A phenylalanine on one of the target's helices is the landmark of this site, set among acidic side chains with an arginine next door and a tryptophan farther along. The target is a plasmid stabilization system protein, and the binder is an antibody Fv.

Target sequence: MTGYDFHPEARFDLDEIWEFIRADNLDAADRMIAEILSRIRALVPFPGQGHRRPDLTSRPLRFILVREYLIAYAPDEKPLWVVAVMHGRRSPRVMAAILRSREGRA

Starting Fv: VH: QVQLVQSGAEVKKPGASVKVSCKASGYSNKILGIHWVRQAPGQGLEWMGYIMPVLDDTKYNEKFKGKATMTSDTSASTAYMELSSLRSDDTAVYYCARFVRGGKTFAYWGQGTTVTVSS VL: DIVMTQSPSTLSASVGDRVTITCKASQSIDKKLAWYQQKPGKAPKLLISDATSLQSGVPSRFSGSGSGTEFTLTISSLQPDDFATYFCQQTLDFLLTFGQGTKLEIK

Folding the sequences together gives this model.
């Protein structure tokens, strides 16, 4: 147990990120996933360190940026619940829609 | 180029177990998500679950909880699925598969492993 | 669970025929649907994603249409290589489900 868990779609976000980067650089793809996971692990003891984004959601989610990827998570859930890992250049409208579609644990 | 190569066919008696392997090649020996899909003779496809070794986690279709156990060896870029307490209705072809970018669709499939359970 | 129902179960056709296979979902899945082709002894092959998007290397005689609960796969002029079993798959829910299959046989 790592103290965090993922929405099912957020697990697939990681696969998508890896496949996108791998097309150009396999080592960079591996490093990016490792960096994202390392950052998520660091949230477990200090879940409040991310920022709120009321422009994206009224849900009690927090956000942290890892390079170009925005991690959306629920800090008050046990285990800590990662809702999405999204490219930060996506429009706020698209990101908000993604987050609405991922309400709940299923 | 991604390739998924599975272990060979198995013939087992009821009550035995079997462990099917799926080796991913053409990657840096890391496996993100490997899905397992079964196909009974003359039947359709059933998603069994997945393992994502980098997350140290698995997700099972409830139908297969207690029957299937998914594990991995990341140093060998290999995923495993073990079937326990085999019965004749476990006879099927078992595929490993991986999503294509941008969806929950399978573009990469192993060749399939036939497991035959007969008394 | 989202139940996917295909029709017909078996379809007999001749080379050159236009064939249509239908897939129905038990609830709206928008355009979150894939089509696969499978030949005996082989793994399934992805043909179409997102209901209409043809995969690279798939002949243009294959097309997909539909949204919501009803979807079709069409082969405009059947070729000998097209005799196979076809499956639809919903891609909306994380509990992935497939249709039961449609076997396309030579007449």
């Amino acid at each position: 147990m790592t103290g965090y868990d993922f929405h099912p779609e957020a697990r697939f976000d990681l696969d998508e990120i890896w496949e996108f980067i791998r097309a150009d650089n396999l080592d960079a793809a591996d490093r990016m996933i490792a960096e994202i996971l390392s950052r998520i692990r660091a949230l477990v003891p200090f879940p409040g360190q991310g920022h709120r984004r009321p422009d994206l959601t009224s849900r009690p989610l927090r956000f942290i940026l890892v390079r170009e990827y925005l991690i959306a998570y629920a800090p008050d859930e046990k285990p800590l619940w990662v809702v999405a890992v999204m490219h930060g250049r996506r429009s706020p409208r698209v990101m908000a829609a993604i987050l609405r579609s991922r309400e709940g644990r299923a | 180029q991604v390739q998924l190569v599975q272990s060979g066919a198995e013939v087992k008696k009821p009550g035995a177990s079997v462990k099917v392997s799926c080796k991913a090649s053409g990657y840096s020996n890391k496996i993100l998500g490997i899905h397992w899909v079964r196909q009974a003779p003359g039947q359709g496809l059933e998603w069994m679950g997945y393992i994502m070794p980098v997350l140290d986690d698995t997700k099972y279709n409830e139908k297969f909880k207690g029957k299937a156990t998914m594990t991995s060896d990341t140093s060998a870029s290999t995923a495993y699925m073990e079937l326990s307490s085999l019965r004749s209705d476990d006879t099927a072809v078992y595929y490993c598969a991986r999503f294509v970018r941008g969806g929950k669709t399978f573009a990469y499939w192993g060749q399939g492993t036939t497991v035959t359970v007969s008394s | 669970d989202i139940v996917m129902t295909q029709s017909p179960s078996t379809l007999s056709a001749s080379v050159g025929d236009r064939v249509t296979i239908t897939c129905k979902a038990s609830q709206s899945i928008d355009k979150k649907l894939a089509w696969y082709q499978q030949k005996p002894g082989k793994a399934p092959k992805l043909l179409i994603s997102d209901a209409t998007s043809l995969q690279s290397g798939v002949p243009s005689r294959f097309s997909g249409s539909g949204s919501g609960t009803e979807f079709t796969l069409t082969i405009s002029s059947l070729q000998p290589d097209d005799f196979a079993t076809y499956f639809c798959q919903q891609t909306l829910d994380f509990l992935l489900t497939f249709g039961q299959g449609t076997k396309l046989e030579i007449k």

Numbering is sequential along each chain, and binder residues are marked heavy or light. At the start, that phenylalanine, target Phe12, meets heavy Tyr50, Phe99 and Lys104, while target Trp18 meets heavy Tyr27 and Leu32. Every structure and binding effect here is computed rather than measured.

## Heavy Arg98 to Tyr

Changing heavy Arg98 to Tyr, in CDR-H3, is predicted to impair binding. The arginine forms salt bridges with target Asp15 and Glu19, whereas the tyrosine cannot be placed reliably. Losing the positive charge beside two acids is the likely cost, and the starting Fv remains the working design.

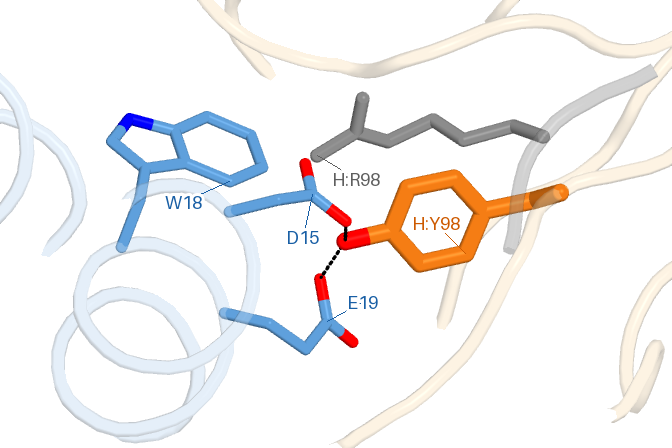
Heavy Arg98 (gray) to Tyr (orange), with target Asp15, Trp18 and Glu19 in blue. Dashes in these pictures mark polar contacts in a single prediction; a bond that most other predictions lack is treated as absent in the text.

## Heavy Leu55 to Glu

Heavy Leu55 to Glu, in CDR-H2, ranks about level with the working design and is not kept. The leucine lies against target Phe6, Arg11, Leu14 and Leu37. Glutamate retains only Leu37 of these, but adds a hydrogen bond to target Tyr4 and a salt bridge to Arg41, apparently an even trade here.

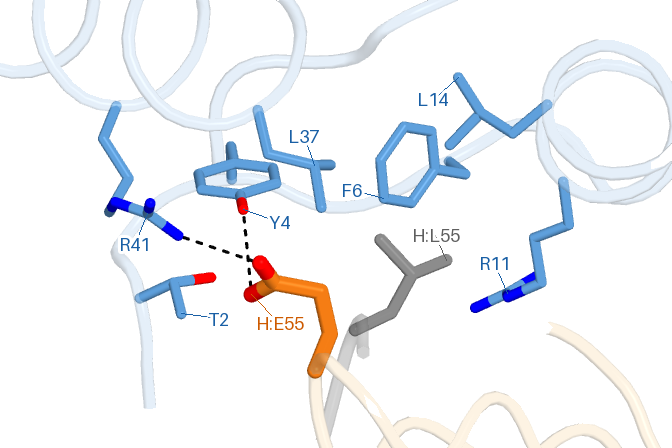
Heavy Leu55 to Glu among target Tyr4, Phe6, Arg11, Leu14, Leu37 and Arg41.

## Heavy Lys30 to Ile

With heavy Lys30 changed to Ile in CDR-H1, the Fv is predicted to bind better, and it becomes the working design. Both side chains rest against target Asp30, so the local contact explains little. Elsewhere, heavy Lys59 no longer sits close to target Arg11, which may relieve some repulsion.

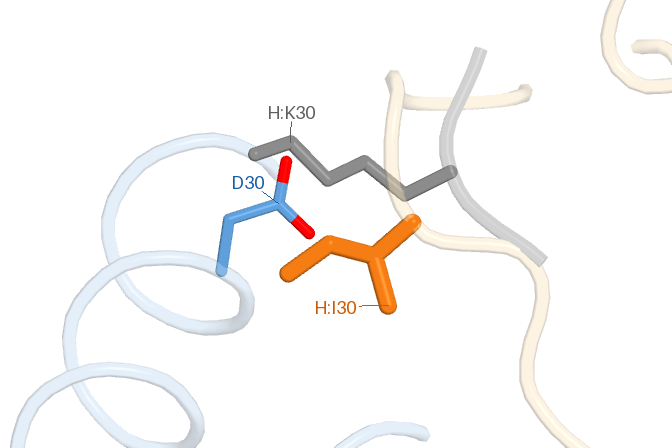
Heavy Lys30 to Ile beside target Asp30.

## Heavy Leu55 to Glu, with Ile30

On this background, heavy Leu55 to Glu ranks lower, so leucine stays. The glutamate again exchanges packing for bonds to target Tyr4 and Arg41, but now heavy Asp57 also approaches target Asp5. That meeting of negative charges could tip an otherwise balanced exchange.

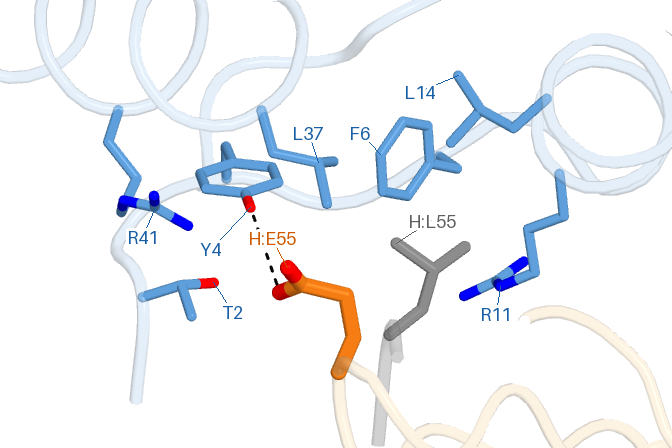
Heavy Leu55 to Glu, with surrounding target residues including Tyr4, Phe6, Leu37 and Arg41.

## Heavy Asp57 to Tyr

Heavy Asp57 to Tyr, in CDR-H2, is predicted to stabilize the complex and is carried forward. Aspartate both touches target Arg11 and forms a salt bridge with it, while tyrosine keeps only the packing. An aromatic ring can lie favorably against arginine and costs less to desolvate than a carboxylate, which may outweigh the lost charge pair.

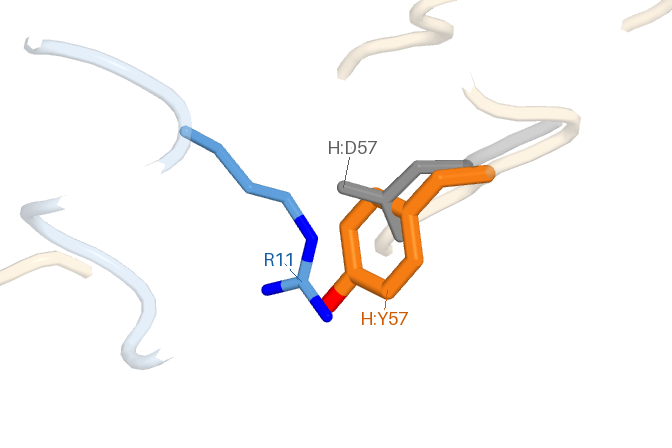
Heavy Asp57 to Tyr next to target Arg11.

## Heavy positions 30, 32 and 99

The variant combining heavy Ile30 to Val, Leu32 to Thr and Phe99 to His underperforms badly in silico and is dropped. Valine contacts target Trp18 and Leu26 instead of Asp30, and threonine and histidine both hydrogen-bond to target Asp15. Meanwhile heavy Tyr27 leaves target Trp18, and heavy Leu55 leaves target Phe6. The polar gains may not repay the lost hydrophobic contact, though no single mutation can be blamed.

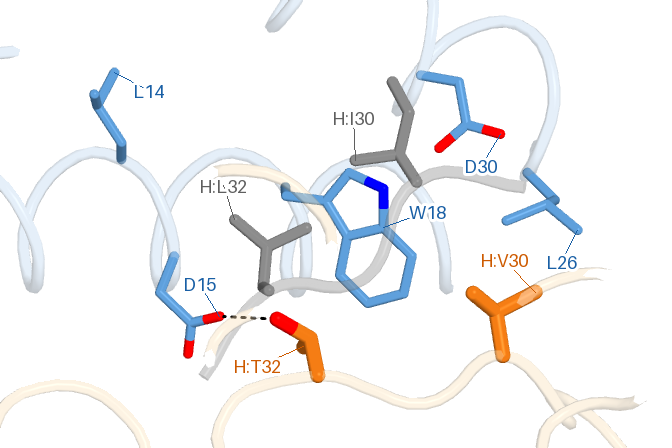
Heavy Leu32 to Thr and Ile30 to Val, with target Leu14, Asp15, Trp18, Leu26 and Asp30.

## Heavy positions 28, 55 and 104

Together, heavy Ser28 to Phe, Leu55 to Trp and Lys104 to Glu are predicted to destabilize the complex severely, and none is kept. The serine had hydrogen-bonded to target Asp30, the leucine had covered a largely hydrophobic patch, and the lysine had paired with target Glu9. The new pose is too uncertain to read, so crowding and charge repulsion are only plausible guesses.

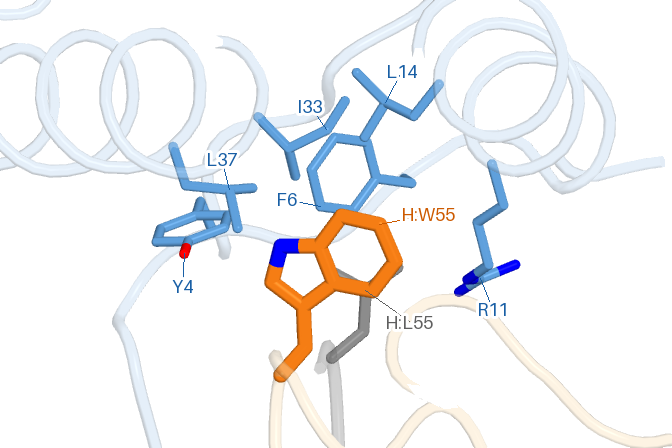
Heavy Leu55 to Trp, with target Tyr4, Phe6, Arg11, Leu14, Ile33 and Leu37.

## Heavy positions 57, 99 and 104

A variant with heavy Tyr57 to Asp, Phe99 to Tyr and Lys104 to Phe ranks far lower and is set aside. Both new rings contact target Phe12, the tyrosine hydrogen-bonds to target Asp15, and the salt bridge to target Arg11 returns. However, the bridge to target Glu9 disappears and the earlier gain at heavy position 57 is reversed. Either could contribute.

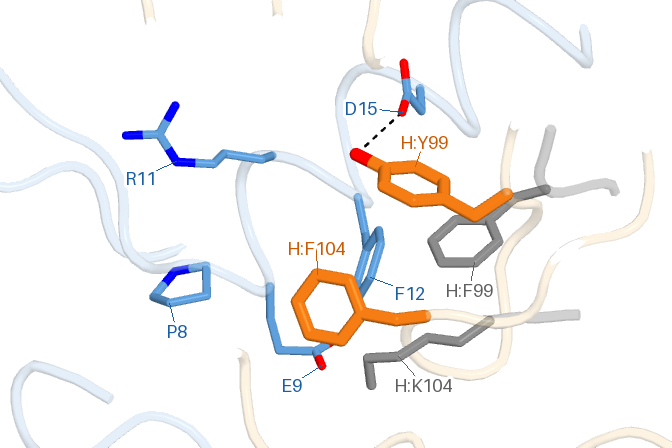
Heavy Phe99 to Tyr and Lys104 to Phe near target Pro8, Glu9, Arg11, Phe12 and Asp15.

## Heavy Gly33 to Leu

Predicted binding is essentially unchanged by heavy Gly33 to Leu in CDR-H1, so the working design stands. Glycine's backbone hydrogen bond to target Asp15 gives way to side-chain packing against Phe12 and Asp15. There seems to be room for leucine, with gains and losses roughly cancelling.

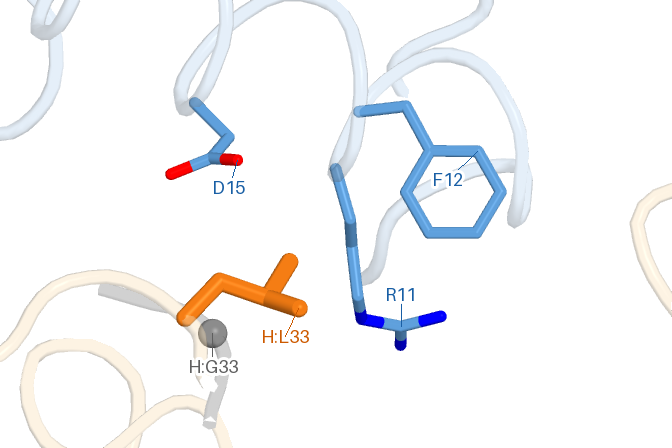
Heavy Gly33 to Leu beside target Arg11, Phe12 and Asp15.

## Heavy Gly26 to Asp

Heavy Gly26 to Asp, also in CDR-H1, gives a variant predicted to bind worse, which is not adopted. Glycine only grazes target Leu26. Aspartate forms a salt bridge with target Arg22, but heavy Val2 loses its contact with that arginine. The new charge pair may be worth less than that packing and glycine's backbone freedom.

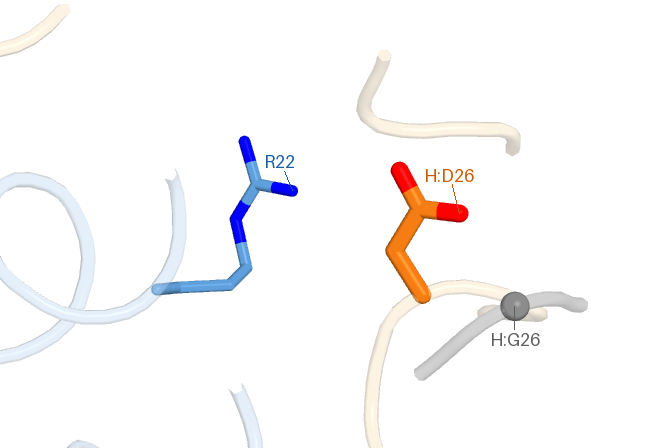
Heavy Gly26 to Asp with target Arg22.

## Heavy Met52 to Leu

Mutating heavy Met52 to Leu in CDR-H2 is predicted to impair binding greatly, so methionine stays. Both residues lie against target Arg11, and the contacts do not explain so large a drop. Perhaps the flexible, unbranched methionine fits where leucine cannot settle.

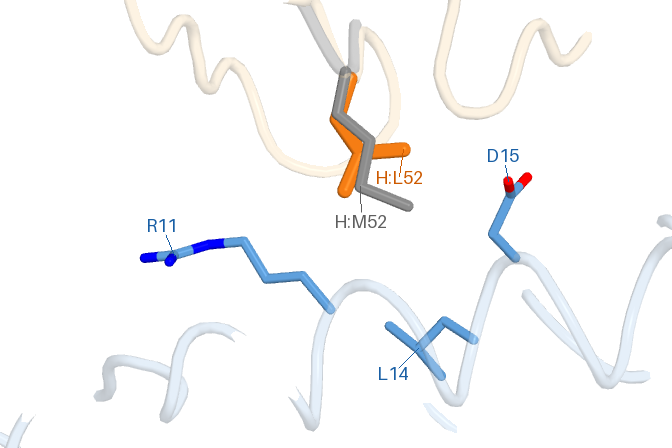
Heavy Met52 to Leu near target Arg11, Leu14 and Asp15.

## Heavy positions 29, 33 and 34

The combination of heavy Asn29 to His, Gly33 to Leu and Ile34 to Leu outperforms the working design in silico and replaces it. Where asparagine hardly reached target Asp30, histidine nestles against Leu26, Asp27 and Asp30 and hydrogen-bonds to both acids. Heavy Leu33 again meets target Phe12 and Asp15, while heavy position 34 still makes no lasting contact.

Neighboring contacts shift too: heavy Ile31 takes over target Trp18 from heavy Tyr27, which now hydrogen-bonds to target Arg22, and heavy Ser28 and Ile30 release target Asp30. The histidine is a tempting explanation, since the leucine at 33 was neutral alone, but the gain can be assigned only to the set.

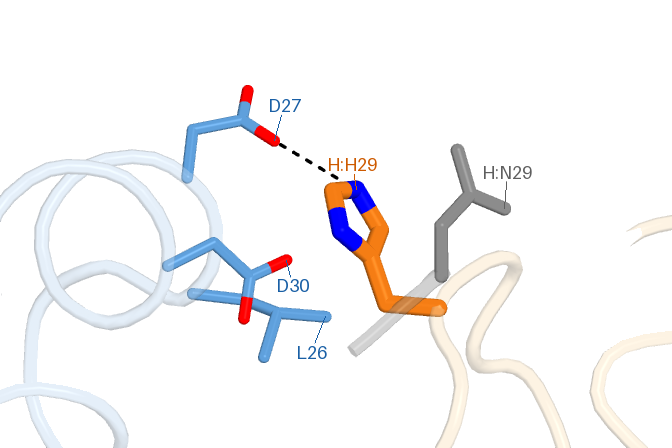
Heavy Asn29 to His with target Leu26, Asp27 and Asp30.

## Heavy positions 29, 52 and 57

Heavy His29 to Pro, Met52 to Trp and Tyr57 to Asp together rank far lower and are discarded. Proline keeps none of the histidine's contacts. Tryptophan extends beyond target Arg11 to Leu14 and Asp15, while heavy Leu32 loses Asp15, possibly through crowding. The aspartate's restored salt bridge to target Arg11 does not rescue the combination.

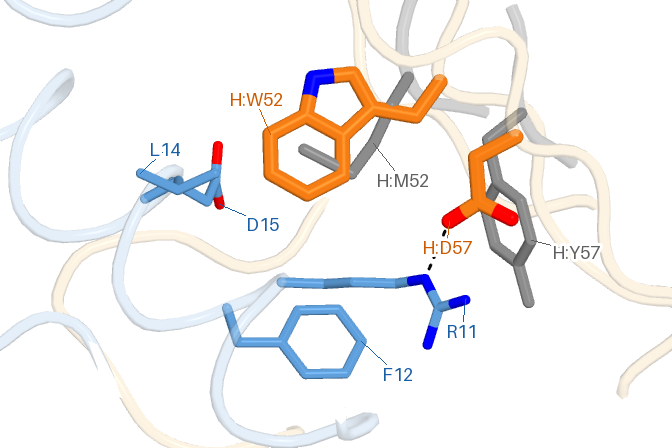
Heavy Met52 to Trp and Tyr57 to Asp, with target Arg11, Phe12, Leu14 and Asp15.

## Heavy positions 29, 57 and 99

With heavy His29 to Ala, Tyr57 to Asp and Phe99 to Leu, the Fv is predicted to bind much worse, and the working design holds. Leucine still touches target Phe12 and aspartate pairs with target Arg11, but alanine gives up the hydrogen bonds to target Asp27 and Asp30. That loss and the removal of the two other rings may all matter.

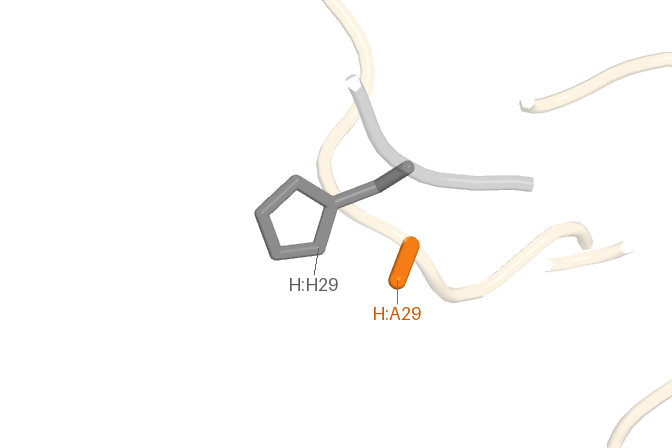
Heavy His29 to Ala, with the old binder overlaid on the new pose and no target residue near enough to draw.

## Heavy Leu32 to Ile

Heavy Leu32 to Ile, in CDR-H1, makes no appreciable difference to the ranking, and leucine is retained. Both isomers contact target Leu14, Asp15, Trp18 and Ile33, suggesting that this surface accepts either branching pattern.

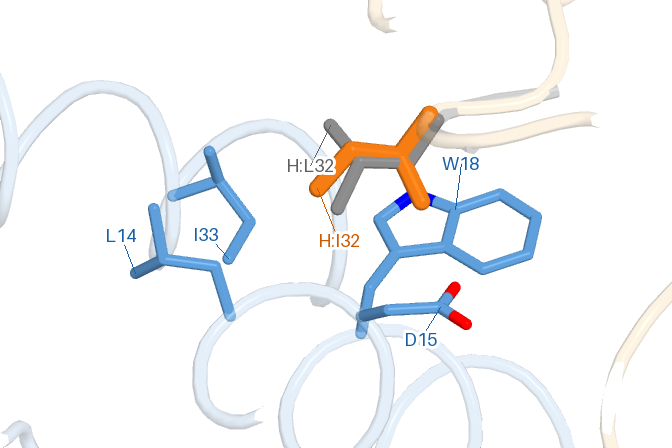
Heavy Leu32 to Ile among target Leu14, Asp15, Trp18 and Ile33.

## The final design and what the target wants

The best design carries heavy Asn29 to His, Lys30 to Ile, Gly33 to Leu, Ile34 to Leu and Asp57 to Tyr. It ranks far higher than the start, and its interface is predicted with confidence.

Final Fv: VH: QVQLVQSGAEVKKPGASVKVSCKASGYSHIILLLHWVRQAPGQGLEWMGYIMPVLDYTKYNEKFKGKATMTSDTSASTAYMELSSLRSDDTAVYYCARFVRGGKTFAYWGQGTTVTVSS VL: DIVMTQSPSTLSASVGDRVTITCKASQSIDKKLAWYQQKPGKAPKLLISDATSLQSGVPSRFSGSGSGTEFTLTISSLQPDDFATYFCQQTLDFLLTFGQGTKLEIK

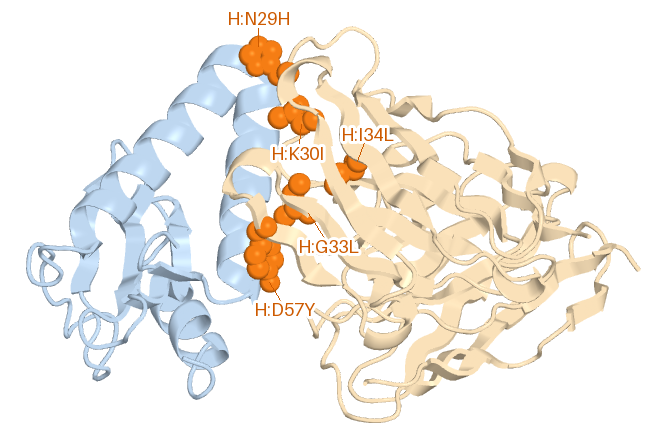
The final complex, with the target pale blue, the binder pale orange and the side chains that differ from the start as orange spheres.

The predictions favor nonpolar and aromatic cover for target Phe12, supplied by heavy Leu33, Tyr50 and Phe99 and light Phe94, and a branched hydrophobic residue at heavy position 32 against target Trp18. Around target Arg11 they prefer methionine at heavy 52 and tyrosine at heavy 57, with heavy Leu55 on nearby target Phe6 and Leu37. They also favor cations or hydrogen-bond donors facing the target's acids: heavy Arg98 for Asp15 and Glu19 and, judging only from combined mutations, heavy Lys104 for Glu9 and heavy His29 for Asp27 and Asp30. Isoleucine is preferred to lysine at heavy 30.

They argue against removing the cations at heavy 98 and 104, or assuming that a conservative swap at heavy 52 is safe. They also discourage adding acids just to pair with the target's arginines: at heavy 26, 55 and 57 the salt bridge forms in the model, yet never improves predicted binding.